# Shaping a minibinder against a YolD-like protein

The target, a YolD-like family protein from the Terrabacteria group: MPFAALRGFEELIREQERKPEPRRTLSEEDAAALSRRLSRTARGSLVRVTHYDGNAYKTTVGMVSDIDLATRSLRIVKTSIRFDDISEISELNKFNS

The starting minibinder, 77 residues long: SLLTEKDKDELFAIMPDVLEKSPAEFKKLGGDVKKTKKIIRKFIRRKLAKFSKAKARKMFNFAMKSVSILLRELANQ

In silico complex, binder last:
């Protein structure tokens, strides 16, 4: 098995074997920074989001297809992610004309 | 100029496949960014064949930039 294929296989196994973690509390400074980034996030933004899925933190990369301020959530493909579950968000690209 | 919501909807229809196929091809090709981009470029062009030239160009540029960013991140993991 080539090293590159083995590296990918090992990463896949580690992702499937993620250990449970408790929810983390953000500092006021980090929460404010996150809030500012979320206010700039829109439909058509390609983002990387670190969020709590009920068991552990995971990272999702995808396009934001919906932002619902009433429910305080955003949608990436089939996944709805509540703002309160997000610990980090970065905009990687934005669809422009 | 600003994009219409219809343009965004059309992009939302193709991007999940692009974002799924890119890391899959990357792993299959042993982490070769150049070969992966070549394959994904053809995949994206096929997805865009039905659109006008101006719209296809905008969507292609976004999709390929997104692929480049994603592959760079995977290469660093």

The site is a set of strands and their adjoining loops. The target offers nonpolar side chains (L46, V61, M63, L92, F95), a polar N93 and two arginines, R43 and R48. The binder meets them mainly with helices 1 and 3.

All structures here are computed, and every effect on binding is a judgment drawn from a model's assessment of the interface, with nothing measured. Each candidate is made from, and compared with, the best design so far, called the template.

## The helices over the strands

Candidate 1 combines G30→Y with S66→N and is predicted to bind much more weakly. In the template, G30 lies in a loop without steady target contact, while S66 on helix 3 hydrogen-bonds to the target's N93. The candidate cannot be placed reliably on the target, so its contacts cannot tell us which mutation matters.

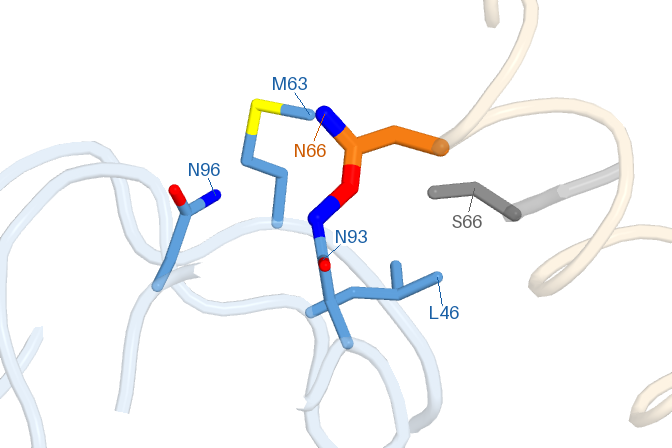
S66→N, with the old side chain in gray, the new one in orange, and target residues L46, M63, N93 and N96 in blue. In every panel, a dashed line is a polar contact in that particular model; the text counts only contacts that most of the models share.

Candidate 2 carries L19→V and L70→F, a pair predicted to be very harmful. L19 on helix 1 originally rests against the target's L46 and G62, and L70 on helix 3 against V61. No dependable arrangement emerges afterward. Shortening one side chain while enlarging another may spoil the fit, though their effects cannot be separated here.

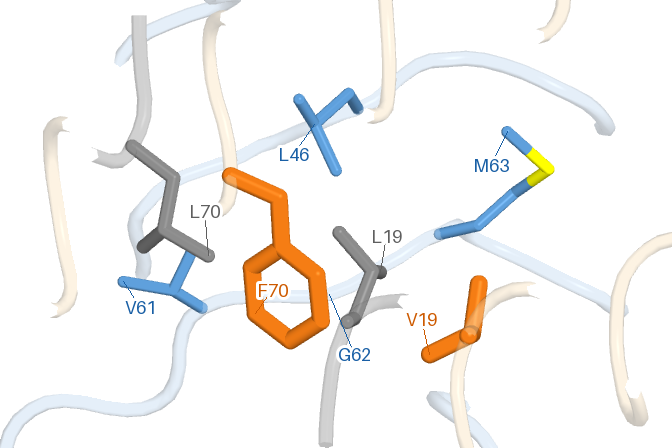
L19→V and L70→F beside target residues L46, V61, G62 and M63.

## Around the target's F95, M63 and N93

Candidate 3, L3→F in the binder's opening loop, is predicted to bind more weakly. Leucine touches the target's F95 and S97, whereas phenylalanine keeps only F95. The salt bridge from binder E5 to target R43 also disappears. The rigid ring may suit this spot less well than a branched chain.

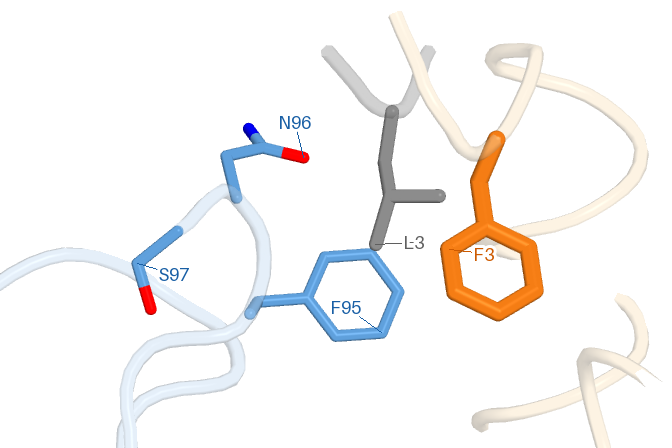
L3→F with target residues F95, N96 and S97.

In candidate 4, M15→L on helix 1 is predicted to be harmless, with no gain to carry forward. Both side chains lie against the target's M63. The binder shifts, so that L19 reaches M63 while L11 and F12 leave it. A nonpolar residue of similar size seems an adequate substitute.

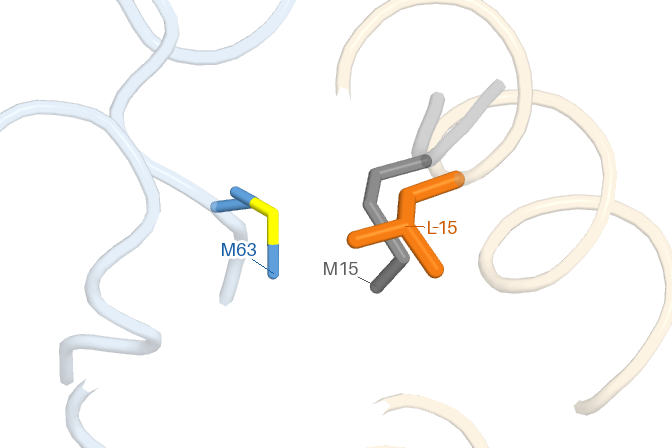
M15→L next to the target's M63.

Candidate 5 makes K65→I on helix 3, and predicted binding falls sharply. Lysine lies along the target's N93; with isoleucine, the model finds no convincing complex. A long, flexible chain with a charged tip may suit this polar neighbor better than a stiff, nonpolar one.

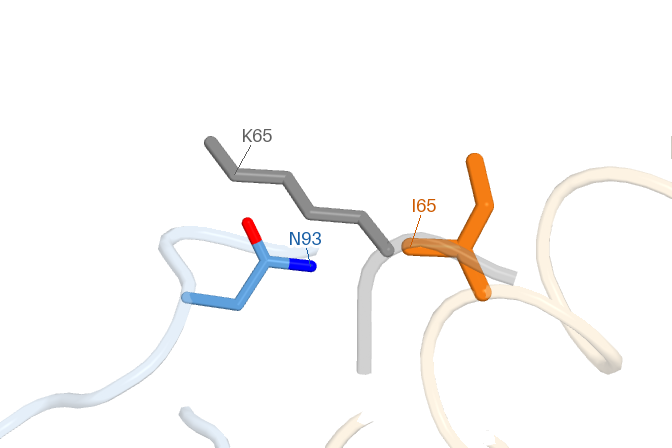
K65→I next to the target's N93.

Candidate 6 pairs D9→Y on helix 1 with F62→E on helix 3 and is predicted to bind more weakly. Tyrosine gives up D9's salt bridge to the target's R43 and finds no lasting partner. F62 covers the target's M63, N93, K94 and F95 and makes a backbone hydrogen bond to N93; glutamate, in a shifted binder, retains only F95. Either the lost charge pair or the lost aromatic surface could be responsible.

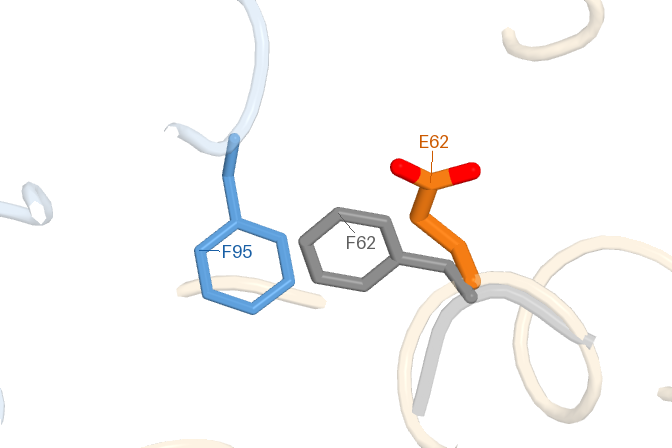
F62→E near the target's F95, with the old binder overlaid on the new pose.

Candidate 7, with K8→Q on helix 1 and S66→N, is predicted to bind about as well as the template, which stays. Position 8 still touches the target's F95. N66 preserves the hydrogen bond to N93 and adds contact with M63 as the binder shifts. Asparagine can therefore be accommodated, which casts some suspicion on G30→Y in candidate 1.

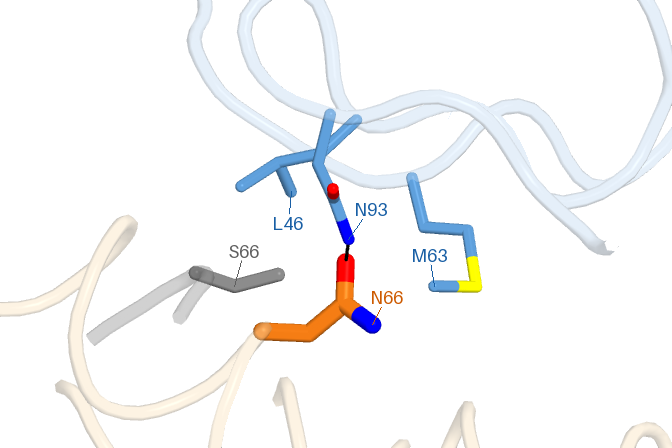
S66→N among target residues L46, M63 and N93.

In candidate 8, D9→Y and F12→Q together are predicted to be very harmful. D9's salt bridge is lost again. F12, on helix 1, spreads across the target's R43, G44, M63, V64 and S65, but glutamine reaches only F95 in a displaced binder. Removing a broad ring and a nearby charge pair plausibly loosens this helix.

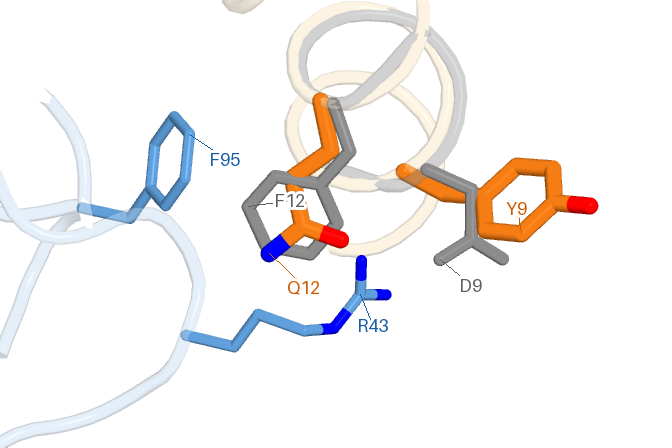
F12→Q and D9→Y with target residues R43 and F95, the old binder overlaid on the new pose.

Candidate 9 has S66→V alone and is predicted to bind far more weakly. The complex is too uncertain for its contacts to be read. Valine lacks the hydroxyl that serine offers the target's N93 and adds bulk near the backbone, so lost hydrogen bonding, crowding or both may be at work.

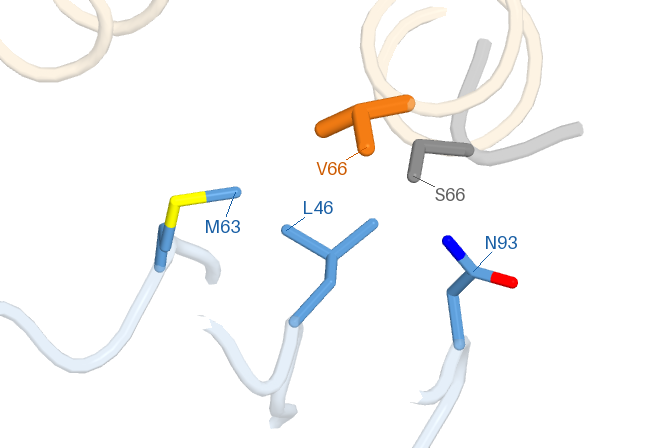
S66→V among target residues L46, M63 and N93.

Candidate 10 takes K8→Q alone, is predicted to bind more tightly, and becomes the template. Glutamine, like lysine, rests on the target's F95. Binder F12 moves from M63 to F95, L19 gains M63 and S1 gains S97, while E5 loses R43 and L11 loses M63. Removing a positive charge near the target's R43 may help, although the contacts do not settle this. By comparison, S66→N appears to cancel this benefit in candidate 7.

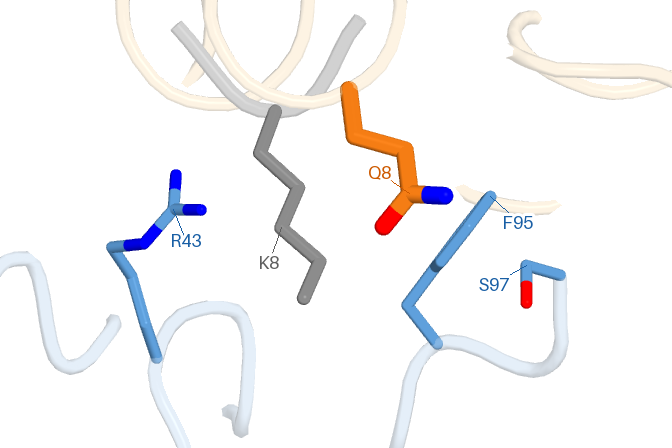
K8→Q with target residues R43, F95 and S97.

Candidate 11 adds M15→Q and S66→D, with a large predicted loss in binding. Q15 still meets the target's M63 and D66 still hydrogen-bonds to N93, but binder K58 loses its hold on N96 and S97. A contact can persist yet become costly: partly burying an amide or a charge means stripping away water. Either mutation could incur that cost.

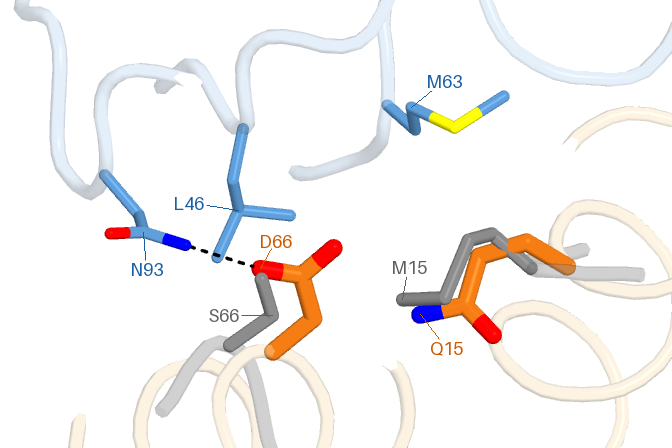
S66→D and M15→Q with target residues L46, M63 and N93.

## Farther along helix 1

In candidate 12, P23→A on helix 1 and I44→T on helix 2 are predicted to be harmless, and the template is unchanged. Neither original residue has a steady partner on the target. A23 only grazes the target's F9 and T44 stays unengaged, consistent with the lack of effect.

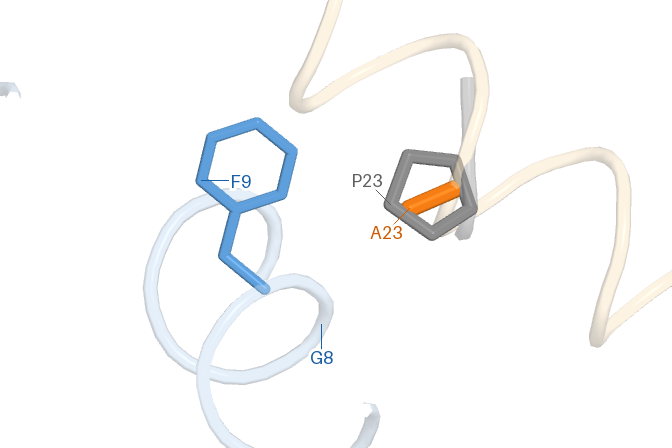
P23→A near target residues G8 and F9, with the old binder overlaid on the new pose.

Candidate 13 joins P16→M to P23→A; the pair is predicted to be helpful, and both enter the template. Neither proline holds a steady contact beforehand. M16 now brushes the target's S65 and V77, while A23 finds no lasting partner. Proline lacks the backbone NH that helices use for hydrogen bonding, so a more regular helix 1 may contribute alongside the light new contact. Candidate 12 points toward P16→M, but does not isolate it.

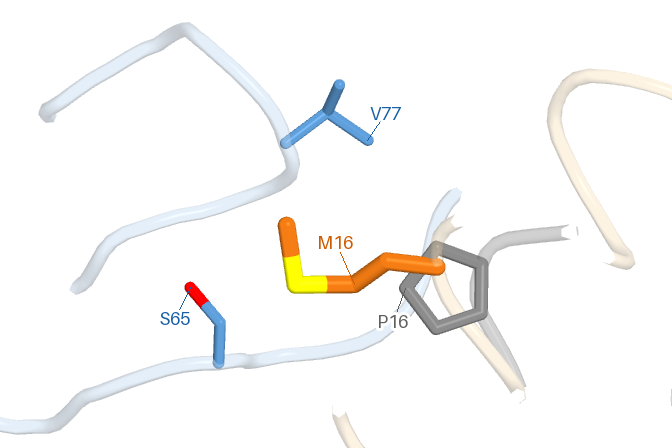
P16→M beside target residues S65 and V77.

## Helix 3 and the target's V61, L92 and R48

Candidate 14, carrying V33→Q and L70→F, is predicted to bind more tightly and takes over as the template. Position 33 on helix 2 has no steady target contact either way. L70 only skims the target's L46 and V61, whereas phenylalanine settles against V61, perhaps filling spare room. L70→F also appears in candidate 2, so the loss there may reflect L19→V or the earlier template.

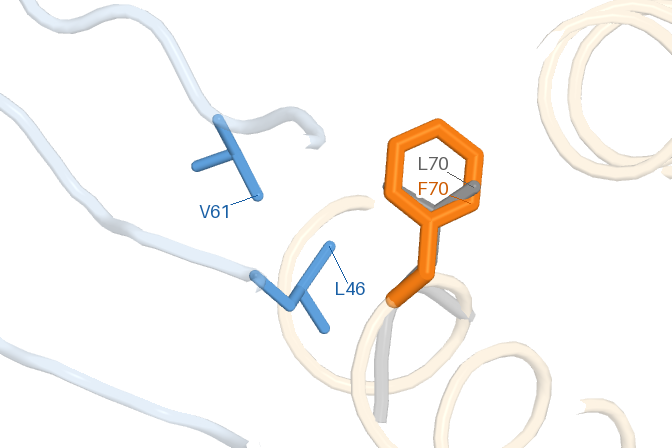
L70→F beside target residues L46 and V61.

Candidate 15, I69→Q, leaves predicted binding about level and is not kept. Isoleucine lies against the target's L46, L92 and N93; glutamine makes only glancing contact with L46 and L92. Added packing between binder E73 and target R48 may compensate.

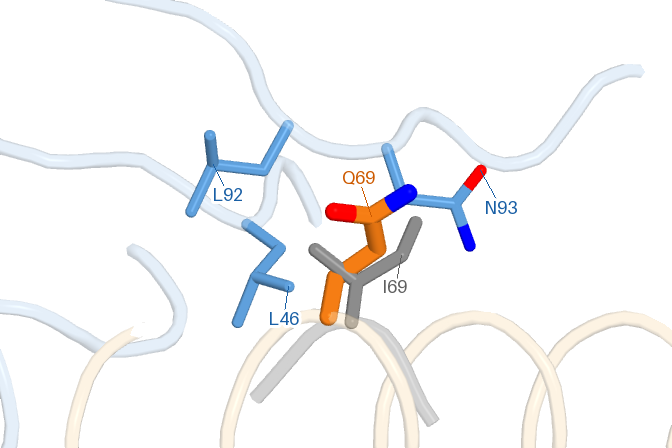
I69→Q with target residues L46, L92 and N93.

In candidate 16, M16→D with S66→N is predicted to be harmless, and the template stands. Methionine's contact with the target's S65 gives way to light touches on M63, S65, V77 and K78. N66 keeps the bond to N93 and adds M63, while binder L11 and K58 lose F95. Tolerance of aspartate suggests that losing proline at position 16 may matter more than gaining methionine.

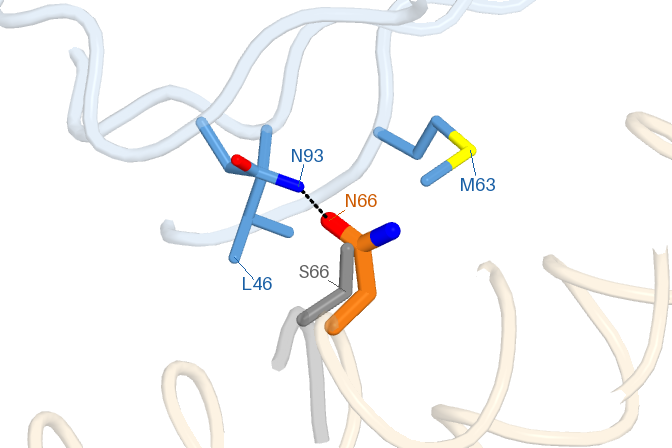
S66→N shown with the target's L46, M63 and N93.

Candidate 17 makes E73→T, which is predicted to be harmful. Glutamate forms a salt bridge with the target's R48 and touches V61 and L92. Threonine retains only V61, probably because it lacks both the charge and the reach.

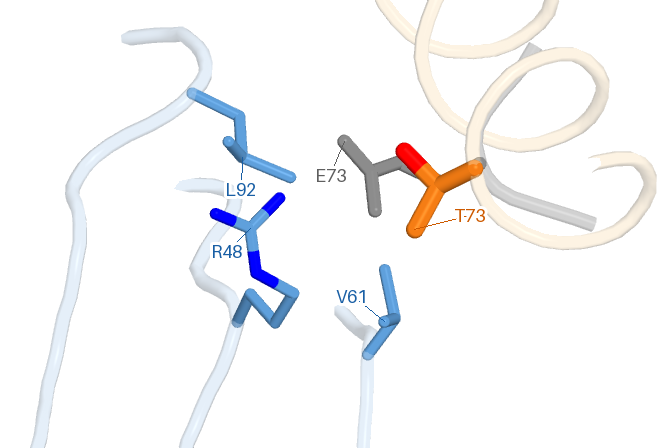
E73→T with target residues R48, V61 and L92.

## The whole interface

The best design is candidate 14, which carries K8→Q, P16→M, P23→A, V33→Q and L70→F and is predicted to bind far more tightly than the start.

Its sequence: SLLTEKDQDELFAIMMDVLEKSAAEFKKLGGDQKKTKKIIRKFIRRKLAKFSKAKARKMFNFAMKSVSIFLRELANQ

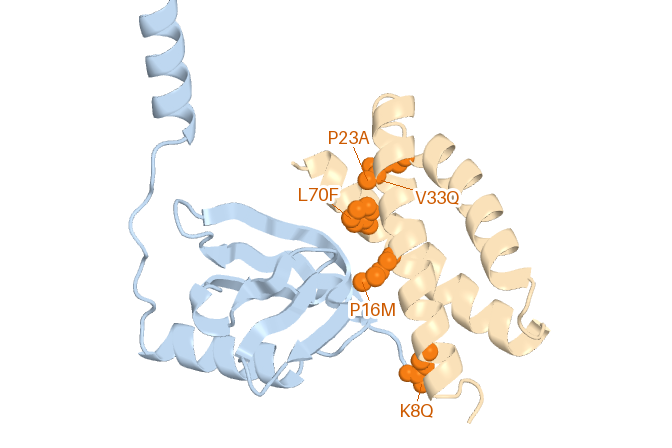
The final complex, with the target in pale blue, the binder in pale orange and side chains that differ from the start as orange spheres.

The predictions favor a largely nonpolar binder face flanked by acids. Aromatic F12 and F62 meet the target's F95, methionine or leucine at 15 covers M63, and F70 rests on V61. D9 and E73 pair with the target's R43 and R48. The evidence for positions 9, 12, 62 and 70 comes only from paired mutations.

Near the target's N93, the predictions favor lysine at 65 and a small hydrogen-bonding serine at 66. Near F95 they prefer leucine at 3 and glutamine at 8, and they favor replacing the prolines at 16 and 23 together. Position 69 accepts isoleucine or glutamine. They argue against isoleucine at 65, valine at 66, phenylalanine at 3 and threonine at 73, and against combinations that make positions 12, 15 or 62 polar.